The target is the enamine deaminase RidA from Pseudonocardiaceae, shown here as a sequence that may be one domain of it: MGNITRINPPELHKTPGYHHITVAETGRTAYLAGQCPLDKEGNVVEGGLHAQIEAVAANALTALAAVGAKPSDVVRTHIYVVSTDGVSLGDAWAKLNESVIAEAFTTASTLLGVAQLGFSGQLIEVDLTAALP
The starting design is an antibody Fv, with residues numbered sequentially along each chain: VH: EVQLVESGGGLVKPGGSLRLSCAASGFNFSDESMSWVRQTPEKRLEWVATIDKDGSETYFPDSVQGRFTISRDNAKNSLYLQMNSLRAEDTAVYYCARPPSPILPGLWASWGQGTTVTVSS VL: DIVMTQTPLSLSVTPGQPASISCKSSQSLLDFFGWNNLNWYLQKPGQSPQLLIYLARLRASGVPDRFSGSGSGTDFTLKISRVEAEDVGVYYCLQNYNDPSTFGGGTKVEIK

Predicted starting complex, target first:
């Protein structure tokens, strides 16, 4: 358990779930590689954005567990969605907040639309940073 | 599996009181806001009350404000609705309900089976 | 309070045919995040309501892809591409843009 404080100054807009500020006390920090919607064989899962979100969330949970971290230990997220409009971004945010790693998205978060991700057919990637106990 | 089981409904006279309970299981109850939603005999659905995860904030529509109180016991995974000064128009099936996610308040993904409250002379 | 008006009040559909239900709100449900705060429920006979569509377009878990939602602002539509016997019941829209959340009056769907 690290000391993690999440802050929403009343002068800033009301967020759809994230906090404007996350403060972590000095300690060990885990930087996860961007989690991709791949199965163990390295194939992008079928089923479009929503299926890929479920796969990314499951993969992220596995990666966090490998270092003894929980989604609530996440202090920073970056979310990349293949999109040129805002519709897929809103969908991704809503679905991530329903996923097995939903608690990770209460922290400081950045959501971006991108032209392309690294694997053929990949629609989403999630990059997490966790404060270790 | 998510389960929400309401109880405490019954027949009560106008001006009376009744306390509803909801037993929750299959999810982390203490991390979620909870609501009561009712369905009138005319089949209209109406939101009745919401309580945040730690019980510090409660919300009601004008139609029940001041007459109904919502509470929770996170140690018992239980939600309660205290209904006072009941009126005929409070006759309904009362559902315990939980939202689809913490960021989507004011709508509900999981509903119990309901408990019937009848307010009549 | 935001008034939600559903049309039609009832709908009789031949199995396998499409169905369409309209929901109109008395004010825009589009928020500054770009979400349309309009949701659809189905209440099958003898059951509690079940969430079908939320944020106007997203299917809830376990909901078949023959259900789709569309619309923005004040005008919203639920479509069933091929109606099946299990789809009978009363459909409700719900806005959660402003307190109090308010439901439409319902649309009864029957098999002809």
The structures here are computed models, and the binding outcomes are likewise estimates computed from predicted interfaces; none has been measured.

What happens when the starting design, the first parent, takes VH Asp31Ser/VH Pro102Arg, one change in CDR-H1 and one in CDR-H3? The pair is predicted to be beneficial, and it becomes the new parent. In the starting design, Asp31 sits close to the target's Glu103, two negative charges side by side. Ser31 removes that clash and keeps only a light touch on Glu103. Pro102 grazes the target's Asn97, whereas the side chain of Arg102 hydrogen-bonds to Asn97 and to the backbone of Gly17 and Phe105, and also packs against Thr106. Nearby, VH Ser101 now packs on Asn97. A long, polar arginine probably suits this spot because it can reach several hydrogen-bonding groups at once, though the two changes are not separated here.

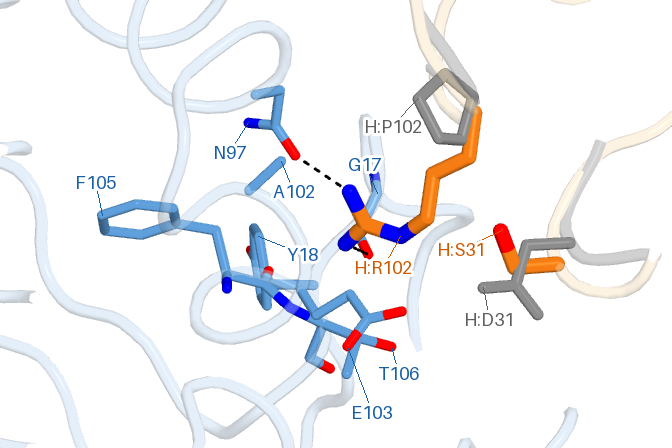
VH Pro102Arg and VH Asp31Ser, with the old side chains in gray, the new ones in orange and target residues including Gly17, Asn97, Glu103, Phe105 and Thr106 in blue. The close-ups each come from a single predicted structure, whose polar contacts are dashed; the text follows the consensus of the predictions, so the two can differ.

How does the parent respond to VH Ser31Tyr/VL Leu58Lys, which alters CDR-H1 and CDR-L2 together? The double change is a far poorer predicted binder, so the parent stays. Leu58 packs on the target's Asp91 in the parent, but Lys58 finds no steady partner, and neither does Tyr31. The whole pose shifts: some contacts appear, such as VH Ile103 on Ala94, while others go, including the hydrogen bond from VL Tyr54 to Lys95. A lysine might be expected to seek out Asp91, yet the model shows no such pairing. The bulk of Tyr31 may contribute to the shift, but this step cannot divide the blame.

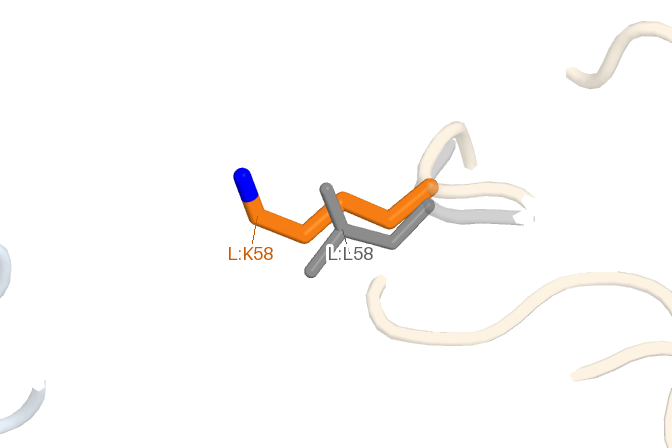
VL Leu58Lys, with the old binder laid onto the new pose and no target residue close enough to be drawn.

Does the parent gain from VH Ser101Glu/VL Tyr54Leu, a change in CDR-H3 paired with one in the light-chain framework? Predicted affinity is far lower, and the parent is kept. Ser101 packs on the target's Asn97, while Tyr54 hydrogen-bonds to Lys95 and Glu98 and rests against Glu98. The model gives no dependable placement for the variant, so its new contacts cannot be read. One likely factor is that leucine has no hydroxyl with which to replace the tyrosine's hydrogen bonds; the share owed to Glu101 is unknown.

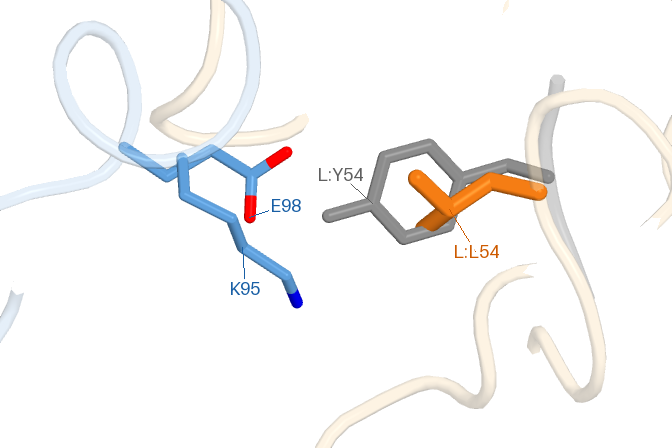
VL Tyr54Leu, laid onto the parent's pose, beside the target's Lys95 and Glu98.

What if the arginine in CDR-H3 becomes an acid, VH Arg102Asp? This single change is predicted to be strongly deleterious, and the parent remains in place. Arg102 holds the target through its bonds to Asn97 and to the backbone of Gly17 and Phe105, with packing on Thr106 besides. The aspartate variant has no reliably modelled pose. Aspartate is shorter and carries the opposite charge, so it probably cannot take over the arginine's role.

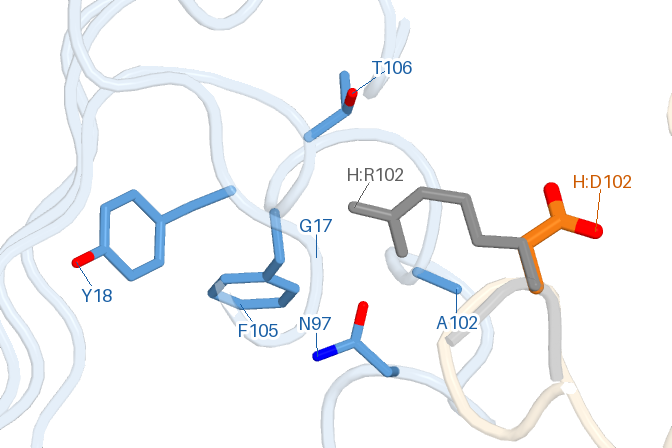
VH Arg102Asp, laid onto the parent's pose, near the target's Gly17, Asn97, Phe105 and Thr106.

Can the parent absorb four changes at once, VH Ser31Asp/VH Ser101Leu/VH Ile103Ser/VL Phe32Ser, spread over CDR-H1, CDR-H3 and CDR-L1? The set is predicted to bind much more weakly, and the parent is unchanged. In the parent, Ile103 packs on the target's Pro16, Trp93 and Asn97, Ser101 packs on Asn97, and Ser31 and Phe32 make only slight contact with Glu103 and Lys14. The model does not settle on a trustworthy arrangement for the variant. Replacing Ile103 with small, polar serine probably gives up greasy contact with Pro16 and Trp93, but any of the four could matter.

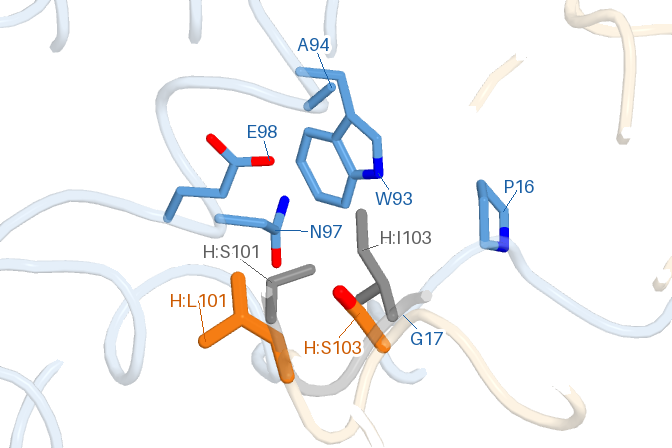
VH Ile103Ser and VH Ser101Leu, near the target's Pro16, Trp93, Asn97 and Glu98.

Is an uncharged polar residue enough in CDR-H3 when the framework tyrosine also changes, as in VH Arg102Asn/VL Tyr54Ile? This pair is a far poorer predicted binder, and the parent carries on. Arg102 supplies the bonds to Gly17, Asn97 and Phe105, and Tyr54 those to Lys95 and Glu98. No confident picture of their replacements emerges. Asparagine is shorter than arginine and isoleucine cannot hydrogen-bond through its side chain, so both anchors are probably weakened, in proportions this step leaves open.

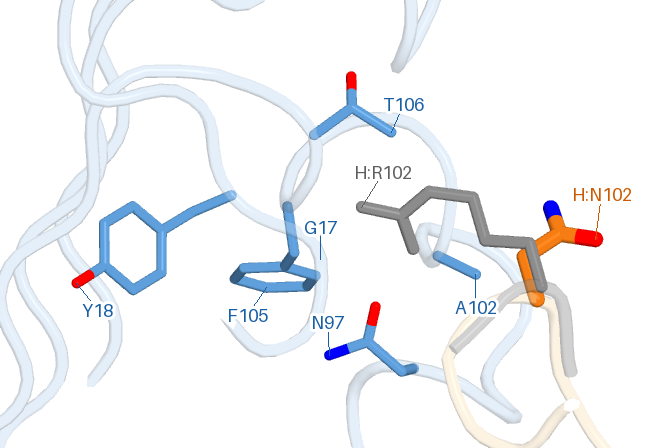
VH Arg102Asn, near the target's Gly17, Asn97, Phe105 and Thr106.

How does the light chain fare with two asparagines, VL Phe32Asn/VL Tyr54Asn, in CDR-L1 and the framework? The pair is predicted to be strongly deleterious, and the parent holds. Phe32 has only a glancing contact with the target's Lys14, while Tyr54 bonds to Lys95 and Glu98. The variant's pose is too uncertain to show what the asparagines do. Asparagine is polar but smaller than tyrosine and lacks its ring, so it may fall short at position 54; the part played by Asn32 is not isolated.

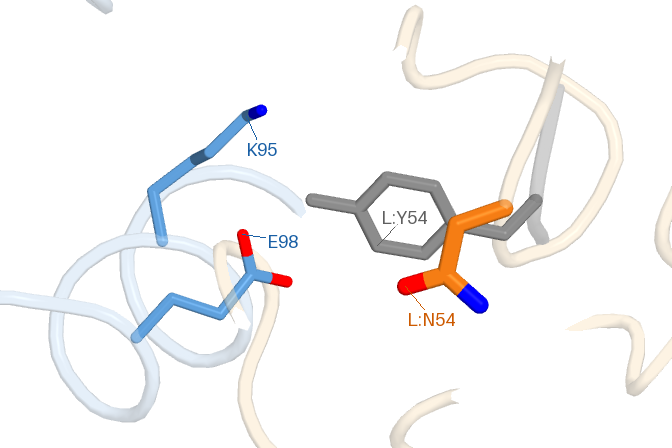
VL Tyr54Asn, laid onto the parent's pose, beside the target's Lys95 and Glu98.

What do two ring-bearing replacements do, VH Arg102His/VL Trp35Phe, in CDR-H3 and CDR-L1? They are predicted to bind more weakly, a plain drop, and the parent stays. His102 merely grazes Gly17, Asn97 and Thr106, where Arg102 makes firm hydrogen bonds. Trp35 packs on the target's Pro16, Trp93 and Ala94, whereas Phe35 packs on Gly90 alone. Histidine's shorter side chain is a likely reason for the lost bonds, though the smaller ring at position 35 may also cost something.

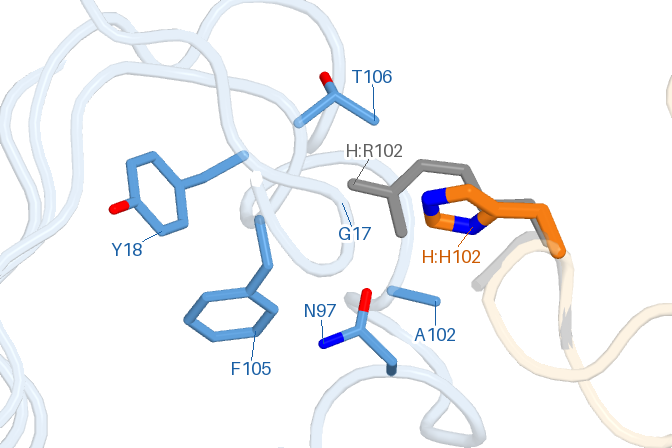
VH Arg102His, near the target's Gly17, Asn97, Phe105 and Thr106.

What follows from VH Leu107Val/VH Trp108Phe/VL Trp35Tyr/VL Asn96Ser, two changes in CDR-H3 and one each in CDR-L1 and CDR-L3? Together they make a better predicted binder, and all four pass into the new parent. Only position 35 touches the target directly. Trp35 packs on Pro16, Trp93 and Ala94; the side chain of Tyr35 instead hydrogen-bonds to the backbone of Gly90 and packs on Gly90 and Trp93. VL Phe33 also gains packing on Lys14, while VH Ile103 loses its contact with Pro16. Tyrosine, both aromatic and polar, plausibly suits this patch, but the other three changes make no steady target contact before or after, and their effect cannot be ruled out.

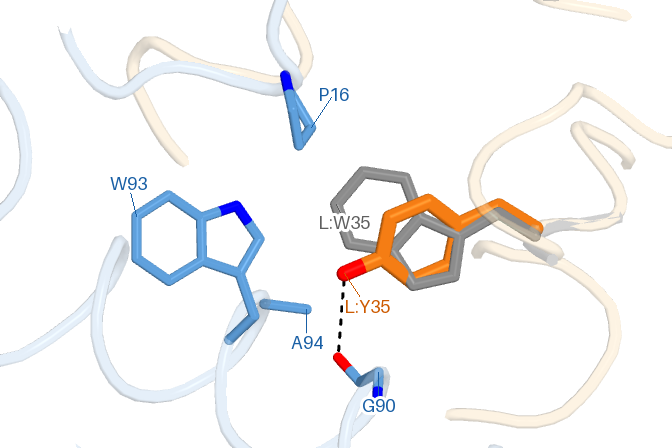
VL Trp35Tyr, near the target's Pro16, Gly90, Trp93 and Ala94.

What does VL Leu58Lys do in CDR-L2 when it is the only change? Predicted affinity is far lower, and the parent is retained. Leu58 packs on the target's Asp91, next to VL Arg57, which already forms a salt bridge with that same aspartate. The lysine variant has no confidently modelled pose. A charged lysine is probably a poor stand-in for leucine's compact, greasy packing, even with an acid nearby.

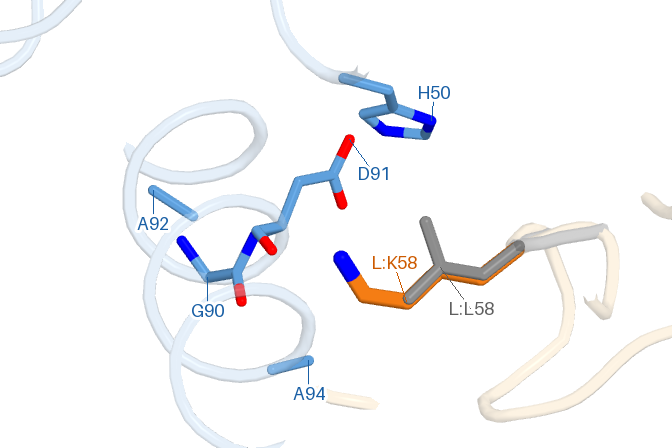
VL Leu58Lys, laid onto the parent's pose, near the target's Gly90, Asp91 and Ala94.

Could VH Arg102Asp/VL Tyr54Asn, joining CDR-H3 and the framework, work in the current parent? The combination is predicted to be strongly deleterious and is not carried forward. Arg102 still bonds to Gly17, Asn97 and Phe105, and Tyr54 to Lys95 and Glu98. Again the variant gives no pose solid enough to interpret. Swapping arginine's positive charge for a negative one probably hurts, as the same change does alone in the earlier parent; what Asn54 adds is unclear.

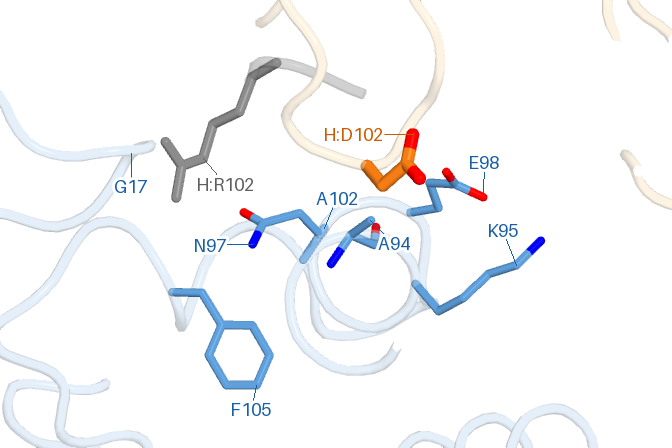
VH Arg102Asp, laid onto the parent's pose, near the target's Gly17, Asn97, Glu98 and Phe105.

And a broader set, VH Arg102Asn/VL Tyr54Leu/VL Leu55Tyr/VL Arg59Tyr, reaching from CDR-H3 through the framework into CDR-L2? It is predicted to bind far more weakly, leaving the parent as it was. Beyond the contacts of Arg102 and Tyr54, the parent has Leu55 lightly touching the target's Ala94 and the backbone of Arg59 hydrogen-bonded to Lys95. The variant's contacts cannot be trusted. Losing the hydrogen-bonding side chains at 102 and 54 is a reasonable suspect, but the four changes are not separated.

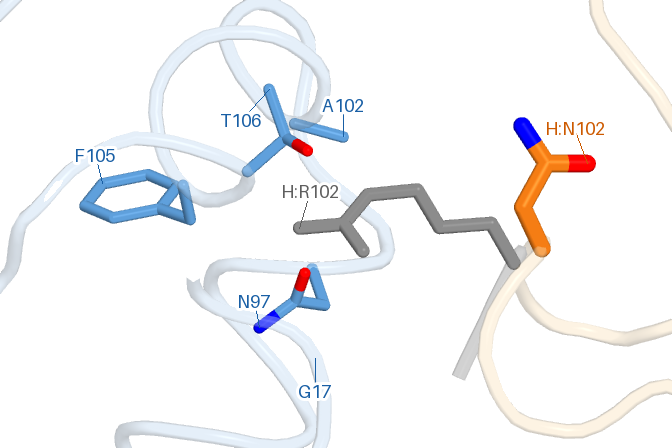
VH Arg102Asn, laid onto the parent's pose, near the target's Gly17, Asn97, Phe105 and Thr106.

What becomes of the parent with VH Pro100Thr/VH Ser101Asn/VH Ile103Ser/VL Phe32Ile, three changes in CDR-H3 and one in CDR-L1? The set is a far poorer predicted binder, and the parent remains. Some contacts improve: Thr100 hydrogen-bonds to the target's Glu98, and the side chain of Asn101 to the backbone of Ala94. Others fade. Ser103 only skims Asn97, where Ile103 packs, and Ile32 loses Phe32's contact with His13. The unchanged Arg102 also drops its bonds to Asn97 and Phe105. The added polar contacts probably do not make up for those losses, though no single change can be blamed.

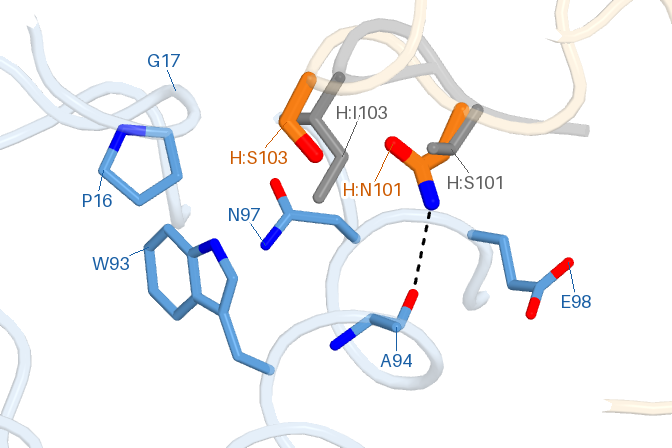
VH Ser101Asn and VH Ile103Ser, near the target's Pro16, Trp93, Ala94, Asn97 and Glu98.

Does a greasy residue in CDR-H1, VH Ser31Leu, make a difference? It is predicted to be neutral, so the parent keeps Ser31. Serine hardly meets the target's Glu103, while Leu31 packs against it. The extra contact brings no predicted gain, perhaps because a nonpolar side chain has little to offer a charged glutamate.

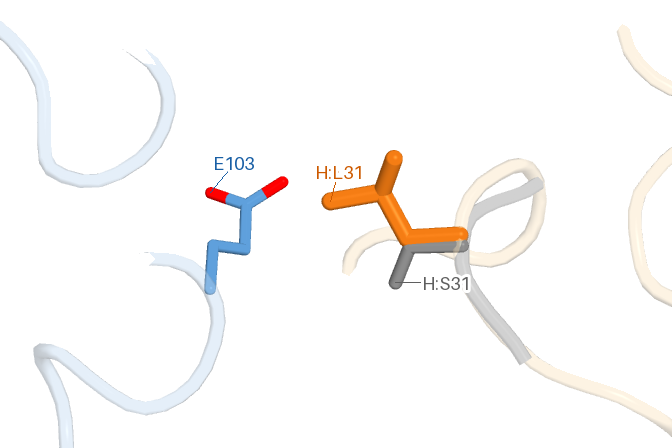
VH Ser31Leu, beside the target's Glu103.

What if position 102 in CDR-H3 turns nonpolar, VH Arg102Ile? This change alone is predicted to be strongly deleterious, and the parent is kept. Arg102 bonds to Asn97, Gly17 and Phe105 and packs on Thr106; for Ile102 there is no reliable pose to compare. Isoleucine's side chain cannot form hydrogen bonds, which probably leaves these polar partners unsatisfied.

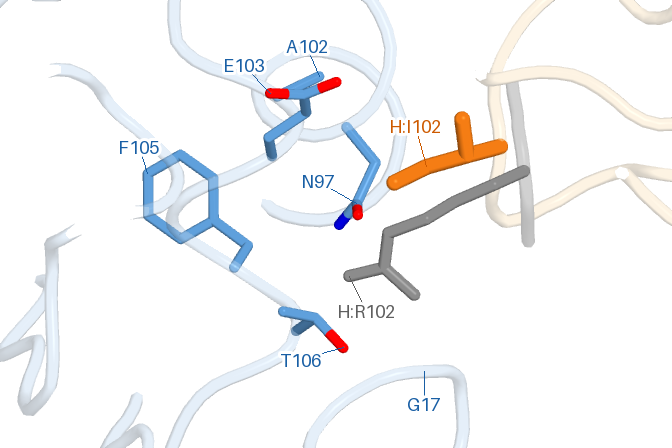
VH Arg102Ile, laid onto the parent's pose, near the target's Gly17, Asn97, Phe105 and Thr106.

How much rides on one hydroxyl in CDR-H3, as tested by VH Ser101Ala? Predicted affinity is much lower without it, and the parent stands. Ser101 packs on both Asn97 and Glu98 of the target, while Ala101 keeps only Glu98. Alanine is slightly smaller and not polar, which may suit Asn97 less well, but so modest a change in contacts does not fully explain so large a drop.

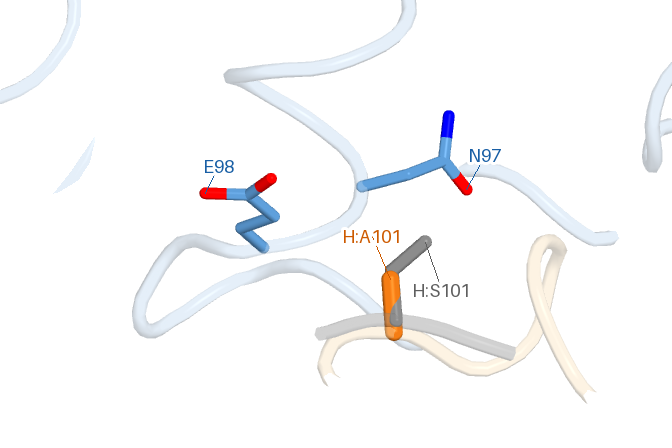
VH Ser101Ala, near the target's Asn97 and Glu98.

What does VH Pro100Ile, one position earlier in CDR-H3, do to the parent? It is predicted to bind more tightly and becomes the new parent. Pro100 only brushes the target's Glu98, whereas Ile100 packs on it, and the neighboring VH Ile103 gains contact with Trp93. Isoleucine's larger, more flexible side chain probably fills the space better.

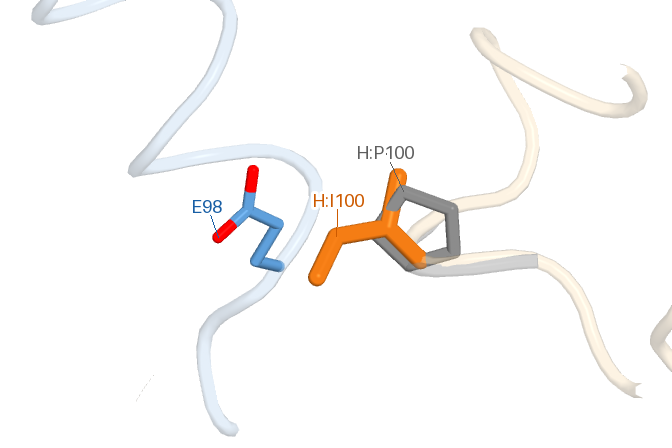
VH Pro100Ile, beside the target's Glu98.

That parent is the overall best, a far better predicted binder than the starting design, and its sequence is: VH: EVQLVESGGGLVKPGGSLRLSCAASGFNFSSESMSWVRQTPEKRLEWVATIDKDGSETYFPDSVQGRFTISRDNAKNSLYLQMNSLRAEDTAVYYCARPISRILPGVFASWGQGTTVTVSS VL: DIVMTQTPLSLSVTPGQPASISCKSSQSLLDFFGYNNLNWYLQKPGQSPQLLIYLARLRASGVPDRFSGSGSGTDFTLKISRVEAEDVGVYYCLQSYNDPSTFGGGTKVEIK

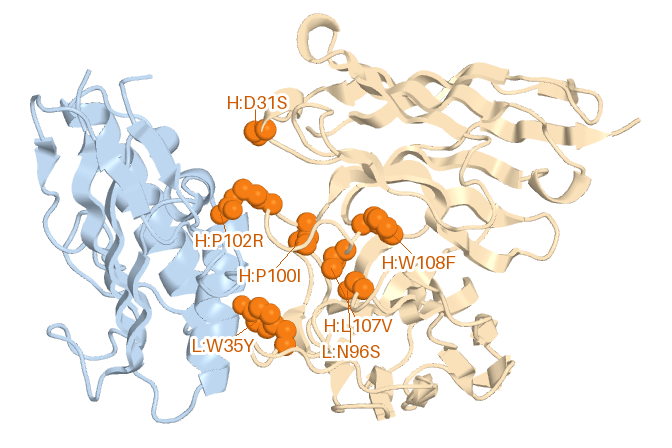
The whole final complex, with the target in pale blue, the binder in pale orange and the side chains that differ from the start as orange spheres.

The predictions favor a binder that meets this target with a few well-placed polar anchors and snug packing between them. The clearest anchor is VH position 102, which wants a long, positively charged arginine to reach Gly17, Asn97 and Phe105. Aspartate and isoleucine each fail there alone, and asparagine and histidine do no better in combinations. Next to it, VH 101 favors serine; even alanine is costly. VH 100 favors isoleucine against Glu98, and VH 103 probably wants to stay greasy near Trp93 and Asn97, since both sets containing serine there fare badly.

On the light chain, position 58 favors leucine against Asp91, with lysine best avoided, while Arg57 supplies the salt bridge to that aspartate. Position 54 appears to want tyrosine for Lys95 and Glu98; leucine, isoleucine and asparagine all appear in failing designs, but never alone. Tyrosine at 35 looks suitable for Gly90, with the same caution. At VH 31, near Glu103, serine and leucine are predicted to be equivalent, and an acid is probably best avoided because of the like charge.